# Nanobody variants against a Bacillota ferredoxin

Target, ferredoxin from Bacillota: MKTLAELEEIRKKMQSKVNIREHGSNVTRIVVGMATCGIAAGARPVLNKIAEEVAKRNLKDVIVTQTGCIGICQYEPVVEVYVPGQEKVTYVKMTPEKAVRMVNDHIVNGNVVYEYTIGAVAK

Starting nanobody (VHH), numbered sequentially along the chain: QLQLVESGGGLVQAGGSLRLSCTASGSAFLLGWFRQGPGKEREFVAYINLETGSTYYADSVKGRFTISRDNAKNTLYLQMNSLKSEDTAVYYCAAYRFADGEFRNVWGKGTRVTVSS

Folding the sequences together gives this model.
């Protein structure tokens, strides 16, 4: 069994590797899936609400983008969030109301909205 | 591609009024105003969502400032009433538009407003 000191060393190394793999070294990216099934599920209003919240709060290091097919149509609208130094968070079945909470809790305050994540919803 | 040109800034006494104009050539998702006071960060003032027509205001200006648009002239207005010394700032016309796969800010060069006591 590994000692506490050995476990702490392993955690530091894993944390460093996660930071090296991050995309966009100093910006948060919010990516909304806008493939055909996402659009039919209401991805446009979600994208627009996220864009409104980011703009009115003047969040300087936050970029709102769209992407094509994510490949999980039953979970659309899908929003992926990339915060520097964190693993990607994938939100599913998003709505404009949920998007407001996601921006406030996760983007502004750093608290992932677990109940909206694919890990919580896809059980 | 989108160009924003502000006008209407100047010197005004506290309690007075001033109207800012911004000519916007091109399309945007949001169109509005930000301001930057001496030694402060740029802060939100007001915007119009061009898809819905909804308007939004910072708490510090609600009831005193009114944002409006003349679609025929492609001109955005900010009517500023009951001005306070704290409203002294450079006012920027701002647009938030979708281009090249992402939303981007576009800024005008700014127009200075000075409120004297």
């Amino acid at each position: 069994m590994k000692t506490l000191a050995e476990l702490e060393e392993i955690r530091k190394k894993m944390q460093s590797k996660v930071n090296i793999r991050e995309h966009g070294s100093n910006v948060t990216r919010i990516v909304v899936g806008m493939a055909t099934c996402g659009i039919a599920a209401g991805a446009r209003p979600v994208l627009n609400k996220i864009a409104e919240e980011v703009a009115k709060r003047n969040l300087k290091d936050v970029i709102v983008t769209q992407t094509g097919c994510i490949g999980i149509c039953q979970y659309e609208p899908v929003v992926e969030v990339y915060v520097p130094g964190q693993e990607k968070v994938t939100y599913v079945k998003m709505t404009p109301e949920k998007a407001v909470r996601m921006v406030n809790d996760h983007i502004v305050n750093g608290n992932v909205v677990y109940e909206y994540t694919i890990g919580a919803v896809a059980k | 591609q989108l160009q924003l040109v502000e006008s209407g800034g100047g010197l005004v006494q506290a309690g007075g009024s001033l109207r800012l104009s911004c000519t916007a050539s091109g399309s945007a998702f949001l169109l509005g105003w930000f301001r930057q006071g001496p030694g402060k960060e740029r802060e939100f003032v007001a915007y119009i969502n061009l898809e819905t027509g909804s308007t939004y205001y910072a708490d510090s200006v609600k009831g005193r400032f009114t944002i409006s648009r003349d679609n025929a002239k492609n001109t955005l207005y900010l009517q500023m009433n009951s001005l306070k010394s704290e409203d002294t700032a450079v006012y920027y016309c701002a647009a938030y538009r979708f281009a090249d796969g992402e939303f981007r800010n576009v800024w005008g060069k700014g127009t200075r407003v000075t409120v004297s006591s």

All structures and binding effects reported here were predicted by computation, not measured.

1. When binder Glu51 to His was modeled, the complex with the target was strongly destabilized. In the starting design, which served as the first template, Glu51 formed a salt bridge with target Arg44 and a hydrogen bond to target Asn48. The variant could not be placed reliably on the target, perhaps because a rigid ring fitted this polar spot poorly. The swap was dropped.

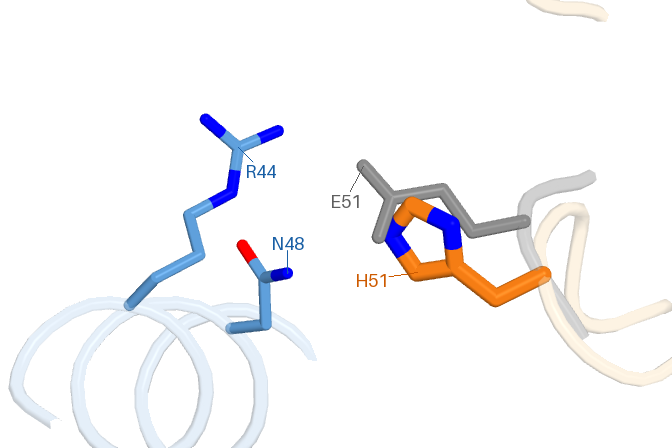
Binder Glu51 to His, laid onto the template's pose, with the old side chain gray, the new one orange and target Arg44 and Asn48 blue. Here and below, any dashes link polar atoms that lie close in one sampled model; only those that persist from model to model count as bonds in the text.

2. Under binder Phe103 to His, predicted binding was far worse. Phe103 had rested against target Leu47, Ala51 and Val64, and its backbone had hydrogen-bonded to that of Val64. No dependable arrangement emerged with histidine, whose smaller, more polar ring probably suited this hydrophobic patch badly. The template kept Phe103.

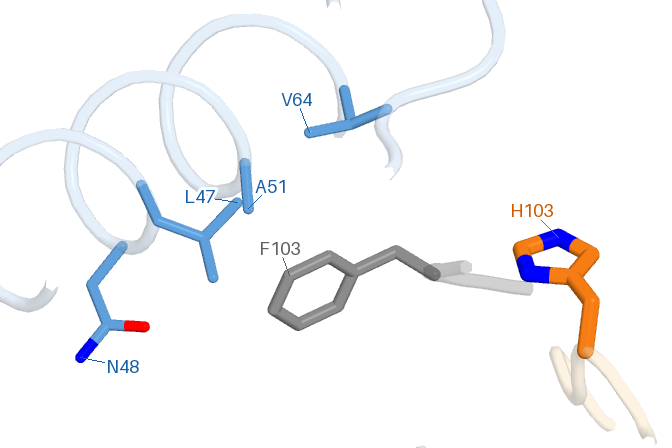
Binder Phe103 to His, laid onto the template's pose, beside target Leu47, Asn48, Ala51 and Val64.

3. The variant with binder Glu51 to Trp behaved in the prediction as a severely compromised binder. It gave up the carboxylate that had engaged target Arg44 and Asn48, and its position on the target became uncertain. Together with the histidine result, this suggested that aromatic bulk was unwelcome between these polar side chains. The template was unchanged.

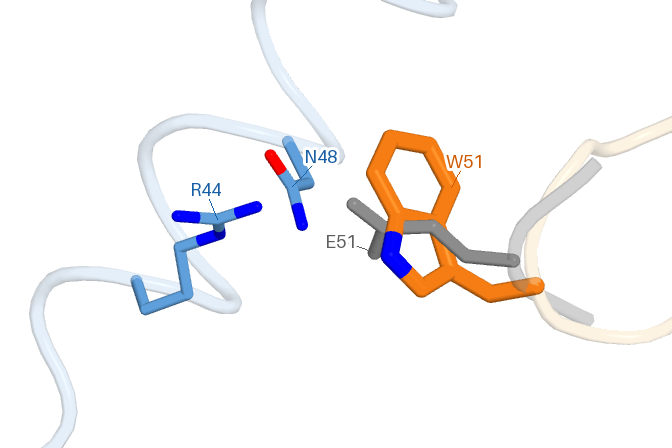
Binder Glu51 to Trp, laid onto the template's pose, near target Arg44 and Asn48.

4. Here binder Tyr47 to Lys was examined. Predicted binding was greatly diminished by it. The tyrosine had lain against target Lys56, whose long hydrocarbon stem offers a good surface for a ring. Losing the ring and bringing like charges together may explain why the variant found no well-defined binding mode. It was not kept.

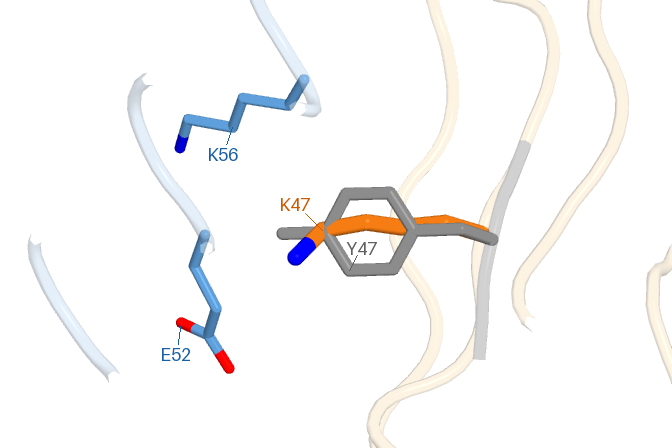
Binder Tyr47 to Lys, laid onto the template's pose, near target Glu52 and Lys56.

5. With binder Tyr96 to Glu, the modeled association seemed to deteriorate sharply. Tyr96 had covered Ala51 and Ala55 on a target helix, whereas the variant could not be positioned with confidence. Alanine methyl groups offer a carboxylate nothing in return for shedding its water, a likely cause of the loss. Tyr96 stayed in the template.

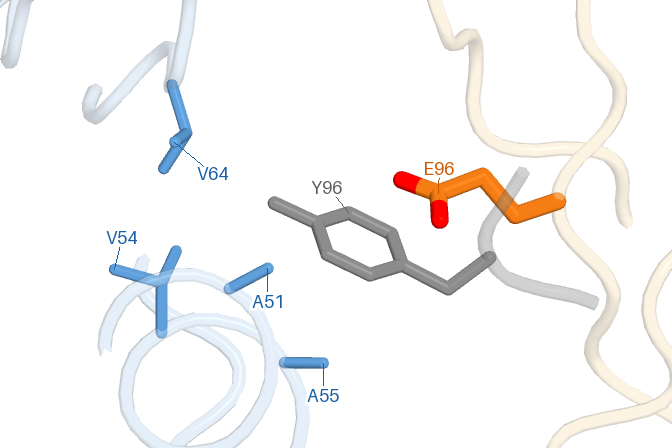
Binder Tyr96 to Glu, laid onto the template's pose, facing target Ala51, Val54, Ala55 and Val64.

6. When binder Leu31 to Met, Thr52 to Ser and Asn105 to Tyr were modeled together, the complex was essentially unaffected. None of the old residues had a persistent contact with the target, and among the new ones only Tyr105 grazed target Ala55 and Asn58. The salt bridge from binder Glu41 to target Lys60 disappeared, apparently at little cost. These swaps were not carried forward.

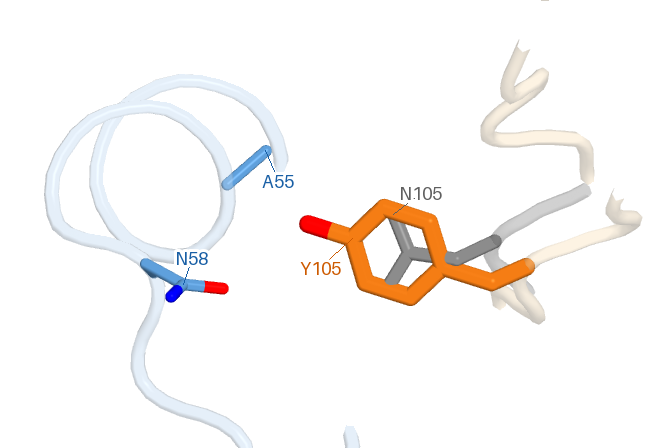
Binder Asn105 to Tyr, with target Ala55 and Asn58.

7. Under binder Phe29 to Leu, Asn49 to Arg and Glu51 to Ala, computed binding was far worse. Phe29 had leaned on target Asn48, Ala51 and Glu52, Asn49 had hydrogen-bonded to target Glu52, and Glu51 had engaged target Arg44 and Asn48. Packing and polar contacts along the same helix were thus altered at once. No reliable complex resulted, and no single swap could be blamed. The template stood.

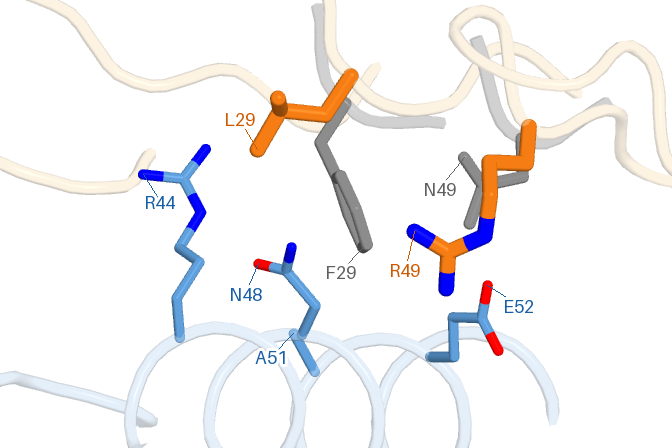
Binder Asn49 to Arg and Phe29 to Leu, laid onto the template's pose, with target Arg44, Asn48, Ala51 and Glu52.

8. The variant with binder Tyr47 to Phe was predicted to behave as an improved binder. The ring kept its contact with target Lys56 and now also reached target Ala55, although binder Glu41 lost its salt bridge to target Lys60. Removing the hydroxyl presumably let the side chain settle better on this nonpolar surface. The variant became the template.

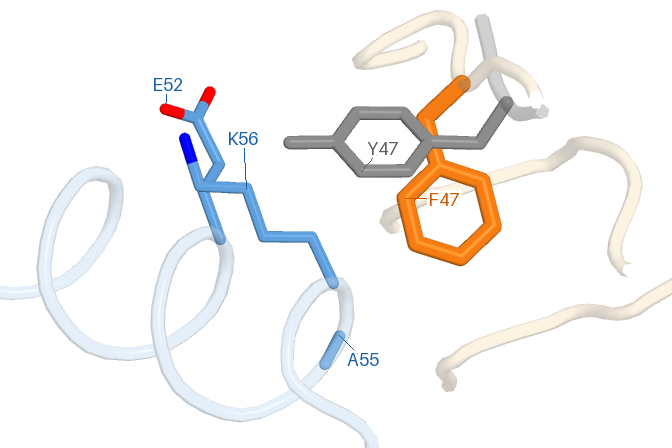
Binder Tyr47 to Phe, with target Glu52, Ala55 and Lys56.

9. Here binder Glu51 to Gln was examined. Modeled binding was about the same. The salt bridge to target Arg44 was gone, and the hydrogen bond to target Asn48 faded to a light touch. Binder Phe98 shifted from target Gln66 to target Leu47 and Ala51, binder Phe29 and Tyr96 left that alanine, and binder Gly101 gained a backbone hydrogen bond with target Gln66. The charge therefore seemed dispensable when a polar side chain of similar shape replaced it. The template kept Glu51.

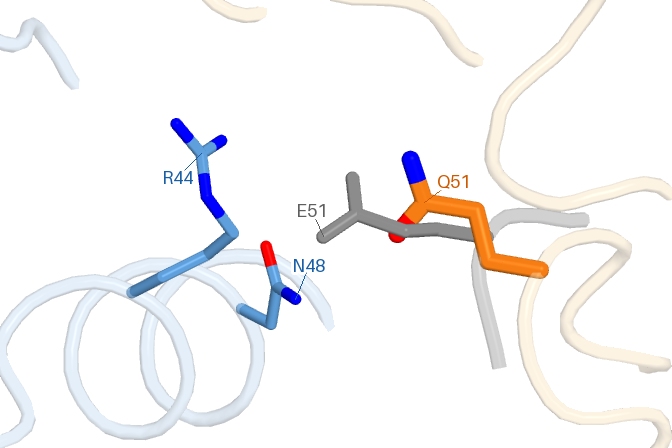
Binder Glu51 to Gln, with target Arg44 and Asn48.

10. With binder Phe29 to His, Phe47 to Asp and Glu51 to Lys, the predicted association seemed to deteriorate badly. Phe29 had covered target Asn48 and Ala51, Phe47 had covered target Ala55 and Lys56, and Glu51 had paired with target Arg44. The variant had no trustworthy placement. Lost hydrophobic packing and a positive charge facing the arginine were both plausible causes, but could not be separated. The swaps were discarded.

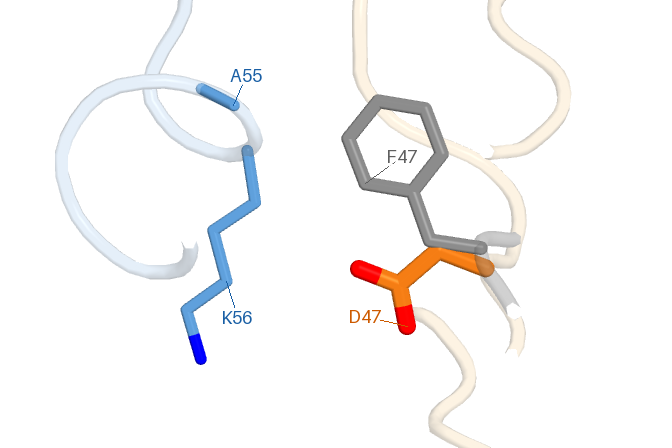
Binder Phe47 to Asp, laid onto the template's pose, near target Ala55 and Lys56.

11. When binder Tyr96 to Trp was modeled, the complex was stabilized. The new ring held on to target Ala55 but not target Ala51. Around it, binder Phe47 moved from target Ala55 to Glu52, binder Phe98 took over target Leu47 from binder Phe103, and binder Gly101 gained a backbone hydrogen bond with target Gln66. Since the tryptophan itself acquired no new partner, the benefit may have come from reseating its neighbors. Trp96 joined Phe47 in the template.

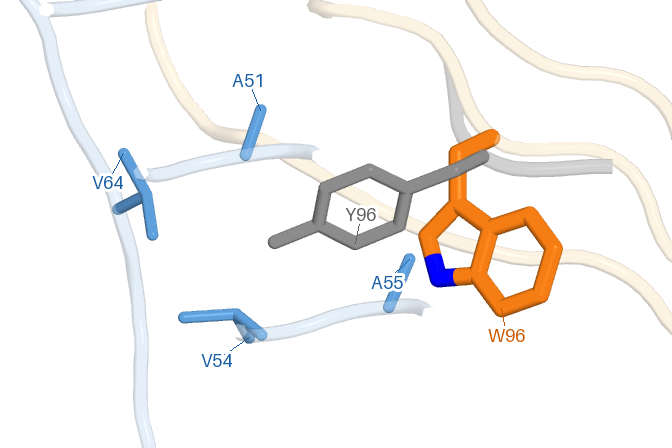
Binder Tyr96 to Trp, with target Ala51, Val54, Ala55 and Val64.

12. Under binder Phe47 to Leu, Glu51 to Asp and Gly101 to Arg, predicted binding was better. Leu47 touched target Ala55 as well as Glu52 and Lys56, and Asp51 preserved the salt bridge to target Arg44 and the hydrogen bond to target Asn48. Arg101 kept the backbone pairing with target Gln66, adding packing and a further hydrogen bond to that residue's backbone. Binder Leu30 and Tyr56 reached target Ala51 and Lys56, respectively, while binder Phe103 left target Ala55. The gain belonged to the swaps as a set, and all entered the template.

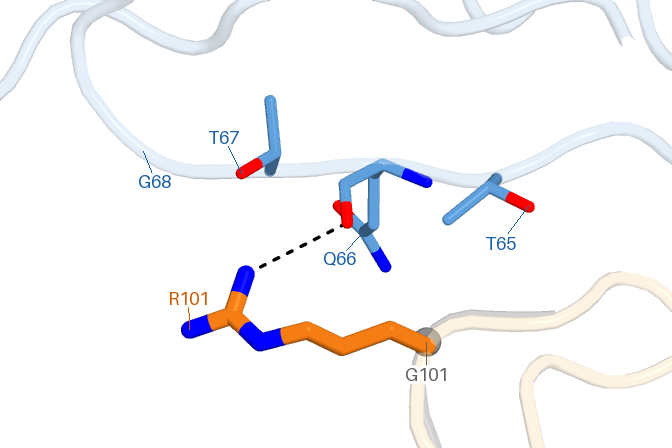
Binder Gly101 to Arg, with target Thr65, Gln66, Thr67 and Gly68.

13. The variant with binder Leu30 to Ile, Phe98 to Glu and Phe103 to Leu behaved in the model as a compromised binder. Ile30 and Leu103 retained their predecessors' partners. Glu98 traded packing against target Leu47, Val64 and Gln66 for a salt bridge to target Arg44 and a hydrogen bond to Gln66, and binder Leu47 slipped off target Glu52 and Ala55. The new polar bonds may not have repaid the loss of aromatic surface, though no swap was tested alone. The template was retained.

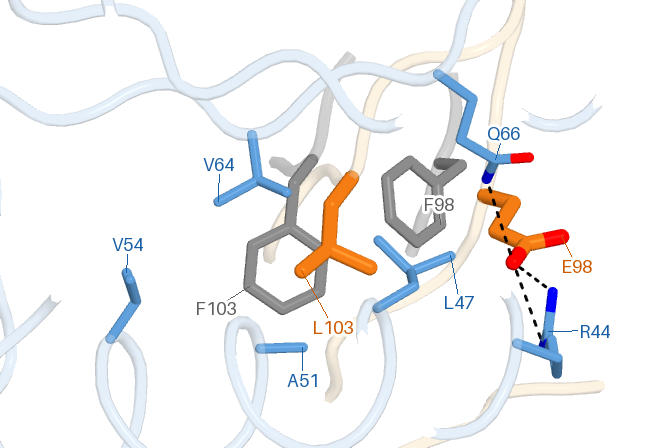
Binder Phe103 to Leu and Phe98 to Glu, with target Arg44, Leu47, Ala51, Val54, Val64 and Gln66.

14. Here binder Leu30 to Phe, Leu47 to Ile and Ser54 to Gly were examined. Computed binding was diminished by them. Binder Phe30 and Phe103 picked up target Ala55, but Ile47 lost target Glu52 and Ala55, keeping only Lys56. Gly54 lacked the serine's faint contact with target Glu52, binder Phe29 left target Ala51, and binder Tyr56 lost its hydrogen bond to target Lys49. The combined changes in shape probably disturbed the fit along the helix, and none was kept.

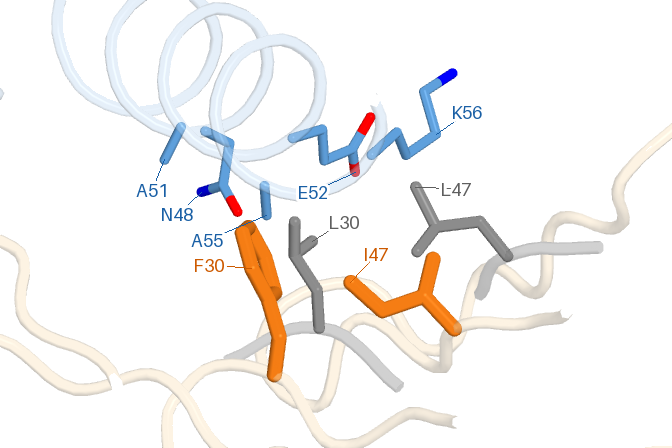
Binder Leu30 to Phe and Leu47 to Ile, with target Asn48, Ala51, Glu52, Ala55 and Lys56.

15. With binder Trp96 to Leu, Phe98 to Leu and Arg101 to Asp, the modeled association seemed to deteriorate. Leu96 lost target Ala55 and only brushed Ala51, and Leu98 kept target Gln66 but lost target Leu47 and Val64. Asp101 maintained the backbone pairing with Gln66. Binder Leu47 also withdrew from target Glu52 and Ala55, while binder Phe103 exchanged target Ala51 for target Leu47. The leucines may have been too small to stand in for the rings, although the aspartate could have contributed. The template did not change.

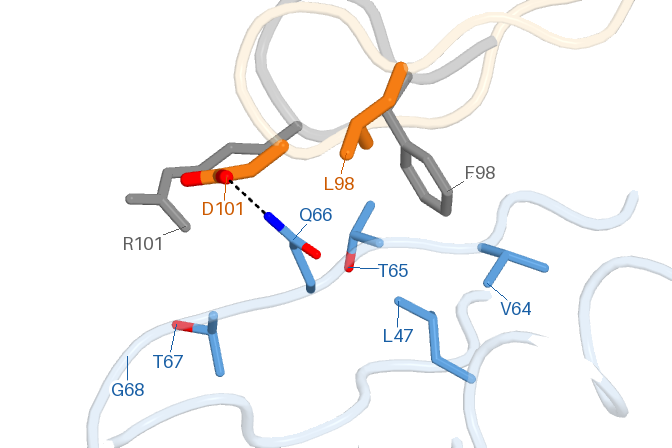
Binder Arg101 to Asp and Phe98 to Leu, with target Leu47 and Val64 through Gly68.

16. When binder Tyr56 to Leu was modeled, the complex was largely unaffected. Tyr56 had hydrogen-bonded to target Lys49 and Glu52 and lain against Glu52 and Lys56, whereas leucine kept only the packing with Glu52. Binder Leu47 also lost target Ala55 and Lys56. A new hydrogen bond from binder Ser54 to target Glu52 and contact between binder Phe34 and target Lys56 may have compensated. Tyr56 remained in the template.

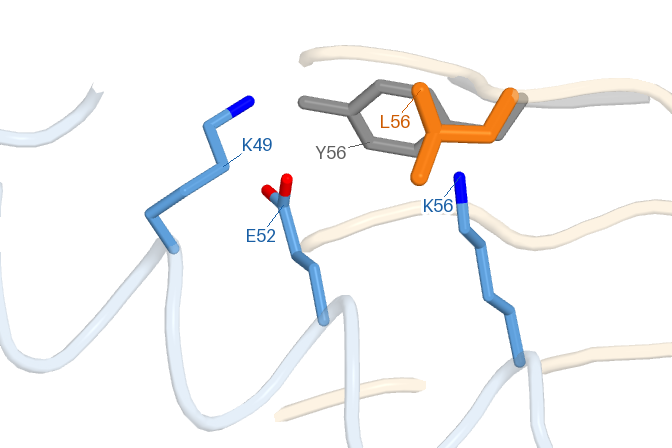
Binder Tyr56 to Leu, with target Lys49, Glu52 and Lys56.

17. Under binder Arg101 to Gly, predicted binding was about the same. Restoring the starting residue removed the arginine's extra contacts with target Gln66 but left the hydrogen bond between the backbones. The side chain therefore appeared to add little, and was unlikely to explain the gain in variant 12 by itself. The template kept Arg101.

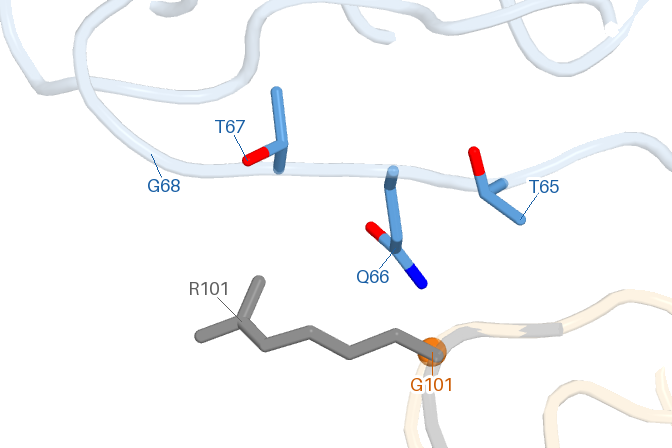
Binder Arg101 to Gly, with target Thr65, Gln66, Thr67 and Gly68.

18. The variant with binder Asp51 to Glu was predicted to behave much like the template. Either acid formed the salt bridge with target Arg44 and the hydrogen bond to target Asn48, so the difference in length seemed unimportant. With variant 17, this pointed to binder Leu47 as the likeliest source of the gain in variant 12, although that swap was never tested alone. Asp51 stayed.

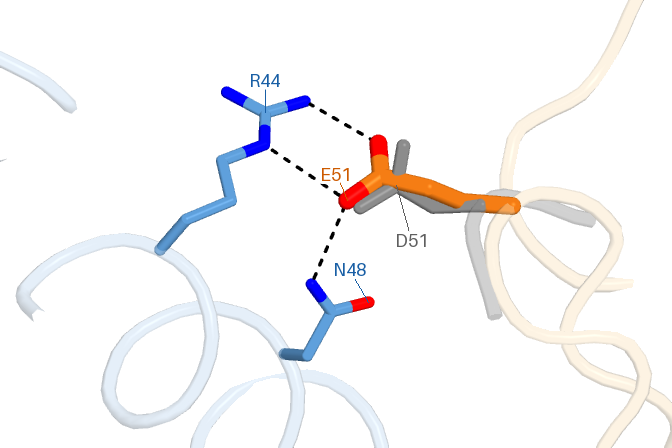
Binder Asp51 to Glu, with target Arg44 and Asn48.

The best design overall was variant 12: QLQLVESGGGLVQAGGSLRLSCTASGSAFLLGWFRQGPGKEREFVALINLDTGSTYYADSVKGRFTISRDNAKNTLYLQMNSLKSEDTAVYYCAAWRFADREFRNVWGKGTRVTVSS

It differed from the start by binder Tyr47 to Leu, Glu51 to Asp, Tyr96 to Trp and Gly101 to Arg. Its predicted binding was far better than that of the start, and its interface was modeled with confidence.

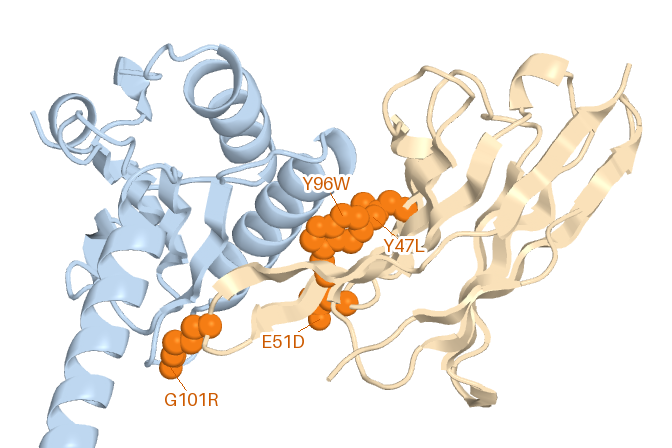
The whole final complex, with the target pale blue, the binder pale orange and the side chains that differ from the start as orange spheres.

Overall, the predictions favored hydrophobic cover for the target's helix face at Leu47, Ala51 and Ala55 and for the neighboring strand at Val64. On the binder, this meant large aromatic side chains at 96, 98 and 103, with tryptophan preferred to tyrosine at 96, although the evidence for Phe98 came only from combined swaps. Binder position 47, facing target Glu52, Ala55 and Lys56, did best with a nonpolar residue, phenylalanine or, probably better, leucine. Binder Phe29 and Leu30 added packing on the helix but were never varied alone.

Among the polar contacts, the predictions favored aspartate, glutamate or glutamine at binder position 51, beside target Arg44 and Asn48. The backbones of binder residues 101 and 103 paired with target Gln66 and Val64, respectively. Glycine served about as well as arginine at binder position 101, as did leucine for tyrosine at 56. The changes to avoid in the binder were rings at 51, lysine at 47, glutamate at 96 and histidine at 103, each of which alone caused a large predicted loss.